# Reviewing a nanobody interface against a bacterial toxin-antitoxin protein

The starting design was a 122-residue nanobody (VHH) set against a largely helical site on its target, a bacterial cytotoxic translational repressor from a toxin-antitoxin stability system. All structures and binding changes described here were predicted by computation, and none was observed experimentally.

Target sequence: MPFKVLVSRRVLKKIAKLPQKVQNRFDILYGVLQKSGPAGPHDWQKYSKLSEHEYHCHLTYHYVACWRHEKKSIIVEVYYVGSREDAPYA

Starting nanobody: QVQLQESGGGLVQAGGSLRLSCAASGTISIVYLMGWYRQAPGKEREFVATILINGETEYADSVKGRFTISRDNAKNTVYLQMNSLKPEDTAVYYCAVSKDVDAVDASEMDYWGQGTQVTVSS

Numbering is sequential along each chain. In CDR1, binder I30 lay against target F26, D27 and Y30, and Y32 against target L12. In CDR2, L52 rested on target R9 and L12, and I53 on L12 and Y30. Nearby, N54 hydrogen-bonded to the backbone of target V7, and E56 formed a salt bridge with R9.

In CDR3, K99 hydrogen-bonded to target Q23. V101 sat against target R9, L12 and K13, with a backbone hydrogen bond to R9, while D102 formed salt bridges with R9 and K13.

Each design was made from the running best, initially this nanobody, and compared with it. All substitutions were in the binder.

## 1. V101W

V101W in CDR3 weakened predicted binding and was not kept. Valine had fitted against target R9, L12 and K13, whereas the tryptophan variant could not be placed with confidence. The much larger ring may have crowded this spot and disturbed the backbone hydrogen bond to R9.

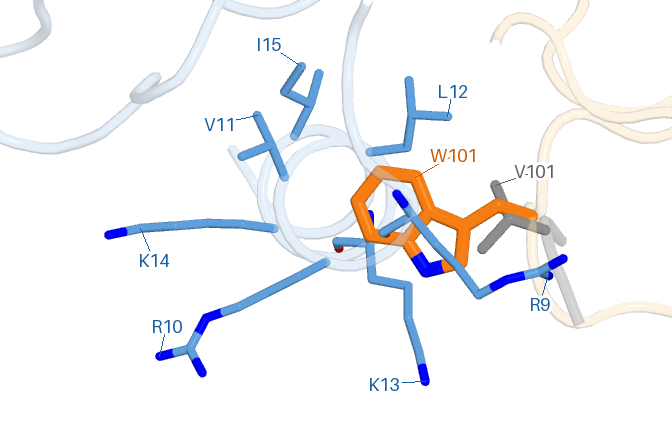
V101W overlaid on the earlier pose near target R9, L12 and K13, with the old side chain gray, the new one orange and target residues blue. Only one of the repeated predictions is pictured each time, with dashes for its possible hydrogen bonds; only those that persist from model to model count as bonds in the text.

## 2. D102W

With D102W, the design was inferior by the score. Aspartate had paired with the positive charges of target R9 and K13. No reliable pose emerged for the variant, but a bulky, mostly nonpolar ring was plausibly a poor partner for these basic side chains.

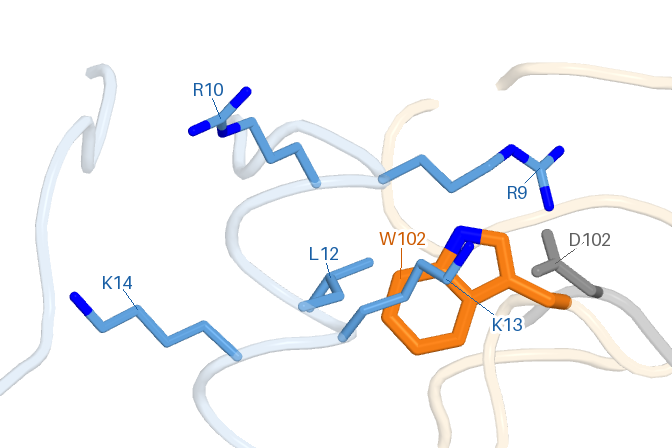
D102W overlaid on the earlier pose beside target R9 and K13.

## 3. K99T

Predicted binding was weaker after K99T. The long CDR3 lysine had reached target Q23 to form a hydrogen bond. Threonine can also donate such a bond but may have been too short to reach, although the variant's uncertain placement left that unconfirmed.

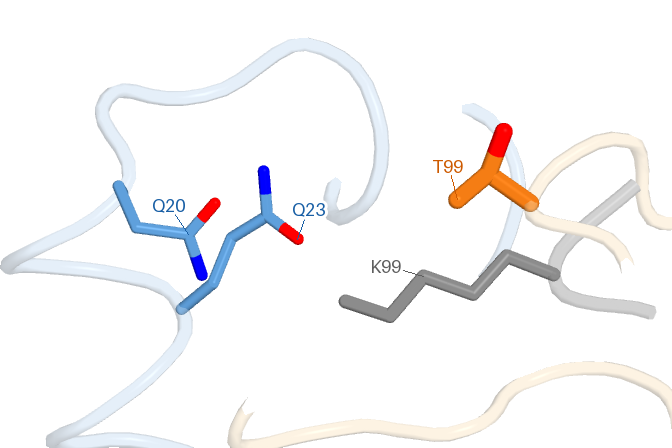
K99T with target Q20 and Q23.

## 4. Y32F, L52P and V101I

Together, Y32F, L52P and V101I were inferior by the score. All the original residues had touched target L12, and their new contacts could not be established. The substitutions removed a hydroxyl in CDR1, constrained the CDR2 backbone and added bulk in CDR3, and any of these might have disturbed the fit.

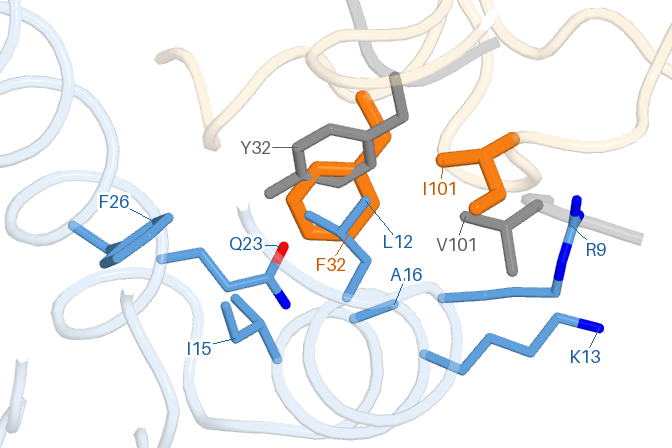
V101I and Y32F among target residues including R9, L12, K13 and F26.

## 5. I53Y

I53Y left predicted binding about the same and was not carried forward. Isoleucine had touched target L12 and Y30, while tyrosine kept only Y30. The binder shifted, so that its Y32 and L52 also left L12, but its V31 settled against target L12, I15 and A16. These nonpolar gains and losses may have roughly cancelled.

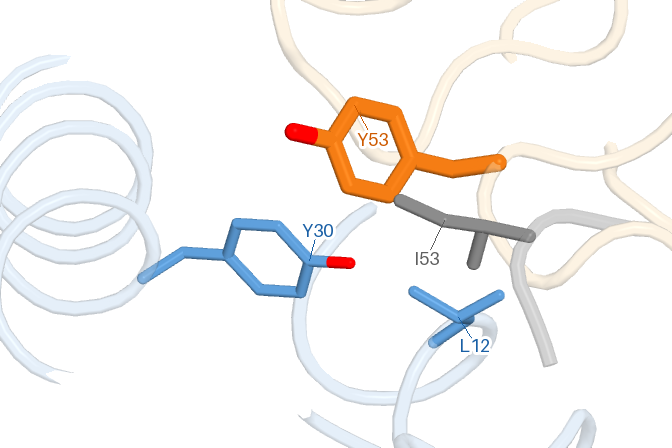
I53Y with target L12 and Y30.

## 6. L52G, E56Y and D102R

The combination of L52G, E56Y and D102R gave weaker predicted binding. Each original residue had engaged target R9, leucine by packing and the acids through salt bridges. Removing that support while placing a positive charge near R9 and K13 was probably unfavorable. The variant had no dependable pose, and the individual effects could not be separated.

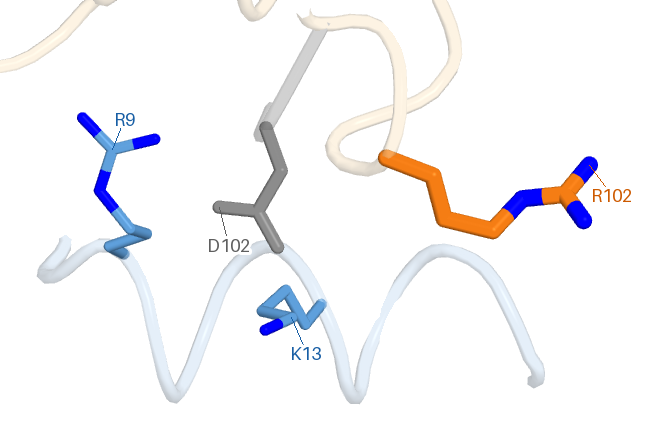
D102R overlaid on the earlier pose beside target R9 and K13.

## 7. I30N, I53D and V101I

A design carrying I30N, I53D and V101I was inferior by the score. The isoleucines at 30 and 53 had covered target F26, Y30 and L12 between them, and small polar replacements may have suited that hydrophobic surface poorly. The new arrangement was unresolved, and V101I, beside target L12 and K13, could also have contributed.

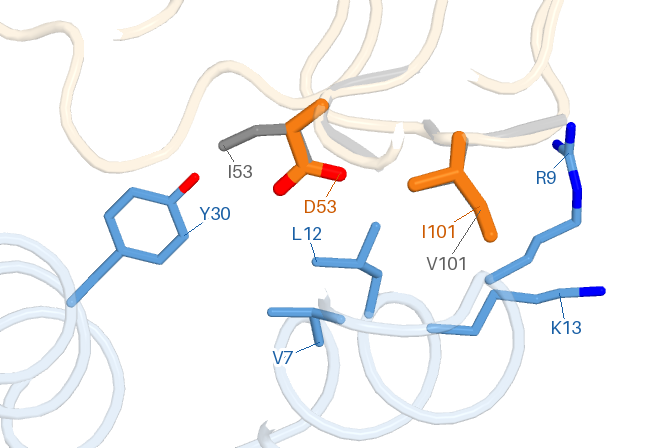
V101I and I53D overlaid on the earlier pose near target R9, L12, K13 and Y30.

## 8. S29L, Y32I and L52P

Predicted binding weakened with S29L, Y32I and L52P. Binder S29 had only grazed target D27, while Y32 and L52 had rested on target L12. The modelling did not settle on a pose, so the contacts offered no explanation. L52P had also appeared in design 4, but was never tested alone.

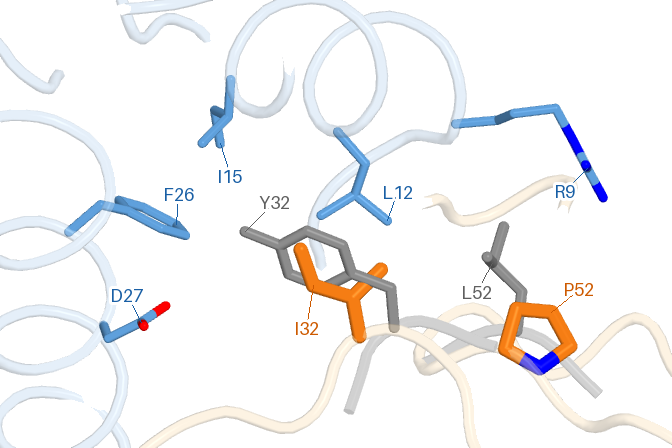
Y32I and L52P with target R9, L12, I15, F26 and D27.

## 9. I30D

On its own, I30D was inferior by the score. Isoleucine had lain against target F26, D27 and Y30. The variant's position was uncertain, but aspartate would probably have lost nonpolar contact with the aromatic rings and brought a negative charge close to D27.

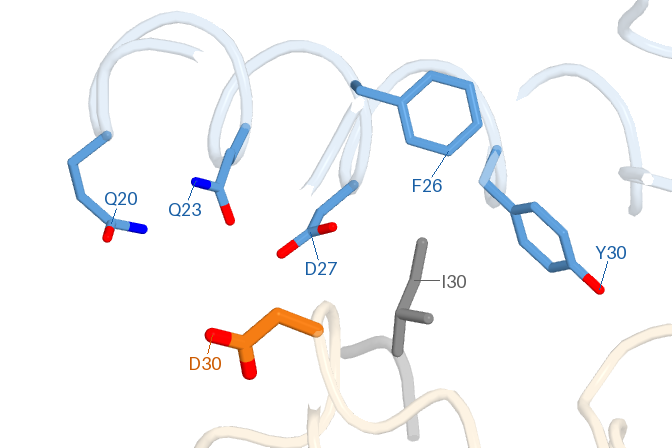
I30D overlaid on the earlier pose near target F26, D27 and Y30.

## 10. N54S

N54S weakened predicted binding, leaving the starting design as the running best. The CDR2 asparagine had hydrogen-bonded to the backbone of target V7, in a loop next to the helical surface. Serine is also polar but may have been too short to preserve that bond, though no trustworthy pose was available to show it.

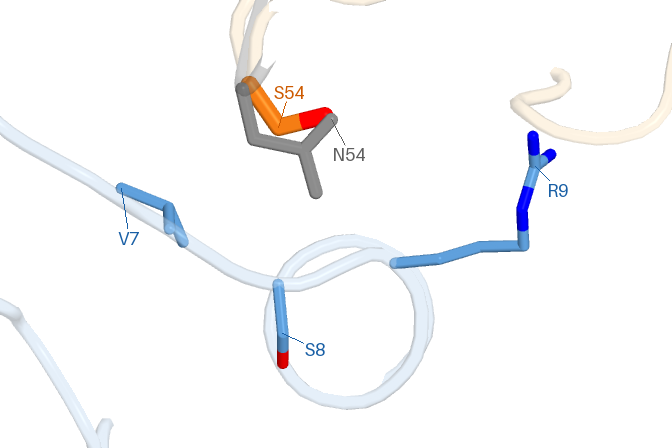
N54S with target V7, S8 and R9.

## 11. I30P, I53M and D102N

With I30P, I53M and D102N, predicted binding was far stronger, and this design became the running best. The binder shifted on the target. Proline at 30 kept only target D27, while methionine at 53 retained L12 and Y30 and also reached F26 and D27. N102 hydrogen-bonded to target R9 in place of the former salt bridges.

Elsewhere, binder S29 gained packing and a hydrogen bond with target Q23, V31 met target I15, and Y32 left target L12. The flexible methionine may have helped the binder settle against the helices, but the gain could not be assigned to any single substitution.

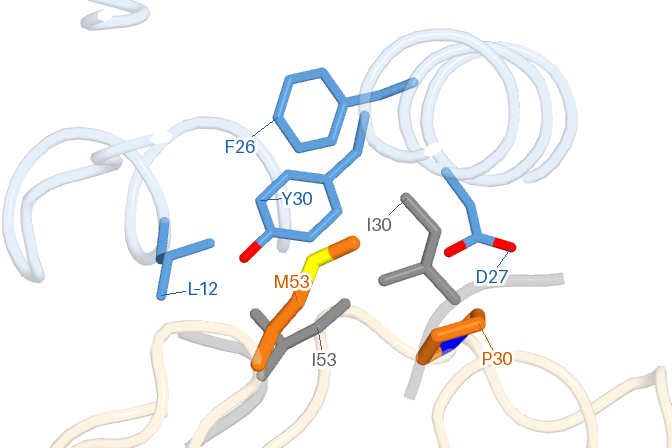
I53M and I30P with target L12, F26, D27 and Y30, the old binder overlaid on the new pose.

## 12. P30I

Restoring isoleucine through P30I was far superior by the score and gave a new running best, which retained M53 and N102. Proline had touched only target D27. Isoleucine covered F26, D27 and Y30 and added a backbone hydrogen bond to D27. Its nonpolar reach and its backbone NH, which proline lacks, were both plausible reasons for the gain.

The rest of CDR1 adjusted too. S29 moved its hydrogen bond from target Q23 to D27, V31 gained contact with target F26, and Y32 left target A16 and hydrogen-bonded to Q20. Design 11 had apparently improved despite its proline.

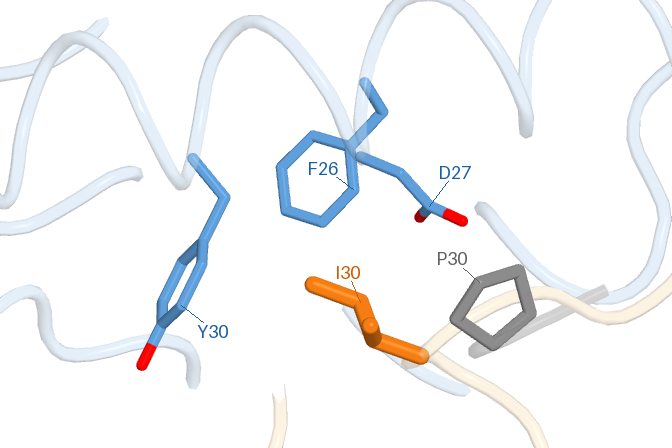
P30I with target F26, D27 and Y30.

## 13. M53N, K99V and N102D

Predicted binding was far weaker with M53N, K99V and N102D, which were discarded. In the running best, M53 lay against target L12 and Y30, K99 only brushed A16, and N102 hydrogen-bonded to R9. Losing methionine's nonpolar surface was one plausible cause, but the variant could not be reliably positioned and the other substitutions may have mattered too.

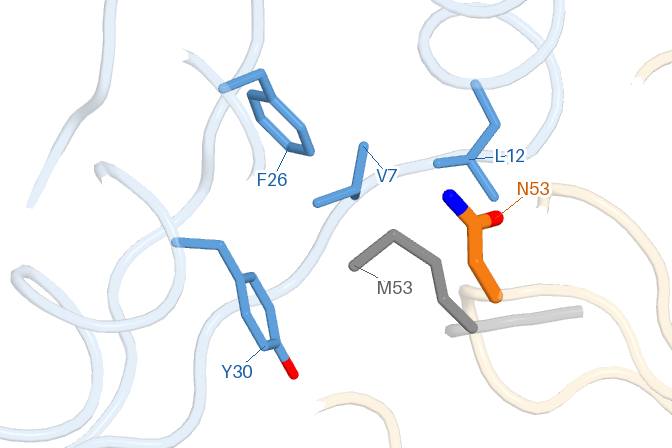
M53N overlaid on the earlier pose near target V7, L12, F26 and Y30.

## 14. T27I, L52F and K99E

T27I, L52F and K99E produced a design far inferior by the score. Binder T27 and K99 had made only marginal contact with target Q20 and A16, respectively, whereas L52 had fitted against target R9 and L12. Phenylalanine might have crowded that site, or the charge reversal might have unsettled CDR3. With the pose undetermined, the cause remained open.

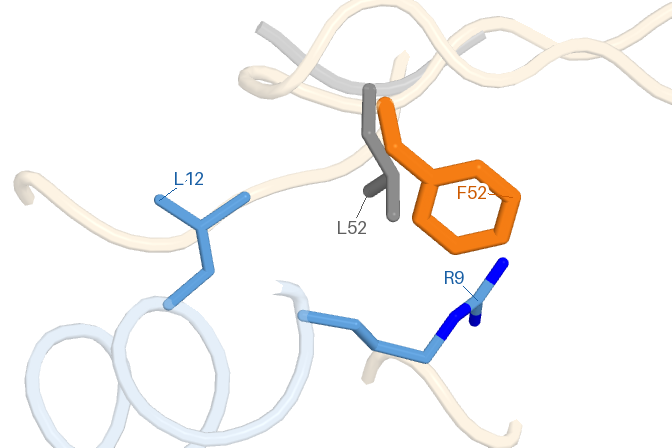
L52F overlaid on the earlier pose beside target R9 and L12.

## 15. S29V

S29V alone made predicted binding far weaker. The CDR1 serine had hydrogen-bonded to target D27. Although the variant's contacts were unresolved, valine has no hydroxyl, and its branched nonpolar side chain probably suited this polar spot badly.

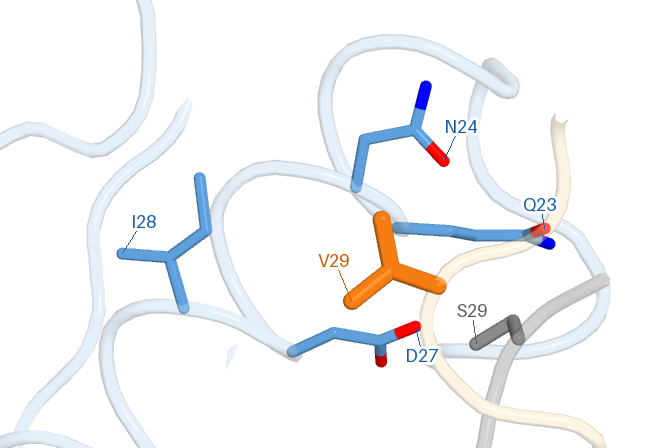
S29V overlaid on the earlier pose near target Q23, N24 and D27.

## 16. S29K

S29K was inferior by the score and was not kept. Lysine formed no salt bridge with target D27, serine's former partner, and instead lay along Q23 and hydrogen-bonded to N24. Binder Y32 lost its packing and hydrogen bond with Q23. Together with S29V, this suggested that the position needed a small polar side chain able to engage D27 without disturbing its neighbors.

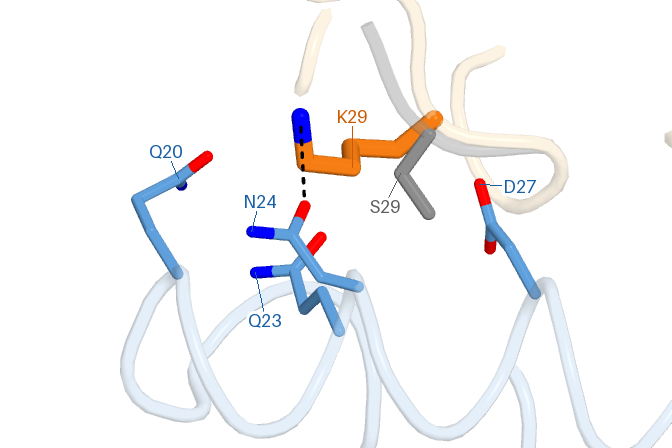
S29K with target Q20, Q23, N24 and D27.

## The best design and the target's preferences

Design 12 was the best overall, with a confidently modelled interface and far stronger predicted binding than the start. It differed from the start only by I53M and D102N, whose separate contributions were never isolated.

Final nanobody: QVQLQESGGGLVQAGGSLRLSCAASGTISIVYLMGWYRQAPGKEREFVATILMNGETEYADSVKGRFTISRDNAKNTVYLQMNSLKPEDTAVYYCAVSKDVNAVDASEMDYWGQGTQVTVSS

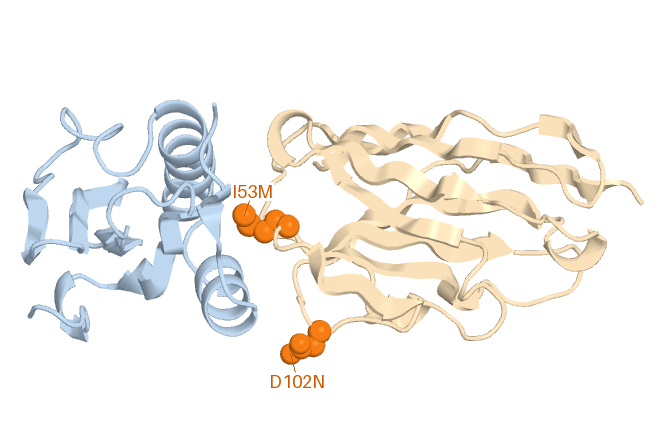
The whole final complex, with the target pale blue, the binder pale orange and the side chains that differ from the start as orange spheres.

The predictions favored nonpolar coverage of target L12, I15, A16, F26 and Y30, supplied by binder I30, V31, L52, M53 and V101. Isoleucine at 30 had the most direct support, offering both hydrophobic contact and a backbone hydrogen bond to target D27. Position 53 accepted more than one large, mostly nonpolar side chain, while compact valine suited position 101 beside target L12 and K13.

Around this core, the predictions favored polar groups of the right length: binder S29 for target D27 and N54 for the V7 backbone. Binder Y32 also hydrogen-bonded to target Q20 and Q23, and framework N73 to target Y30. Target R9 was met by acidic E56, neutral N102 and the V101 backbone, so a charge at 102 was not required.

The single substitutions to avoid, by these predictions, were valine or lysine at 29, aspartate or proline at 30, serine at 54, tryptophan at 101 or 102 and, at least in the starting pose, threonine at 99. Replacing L52 or putting a small polar residue at 53 also looked unfavorable, but only in combination with other changes.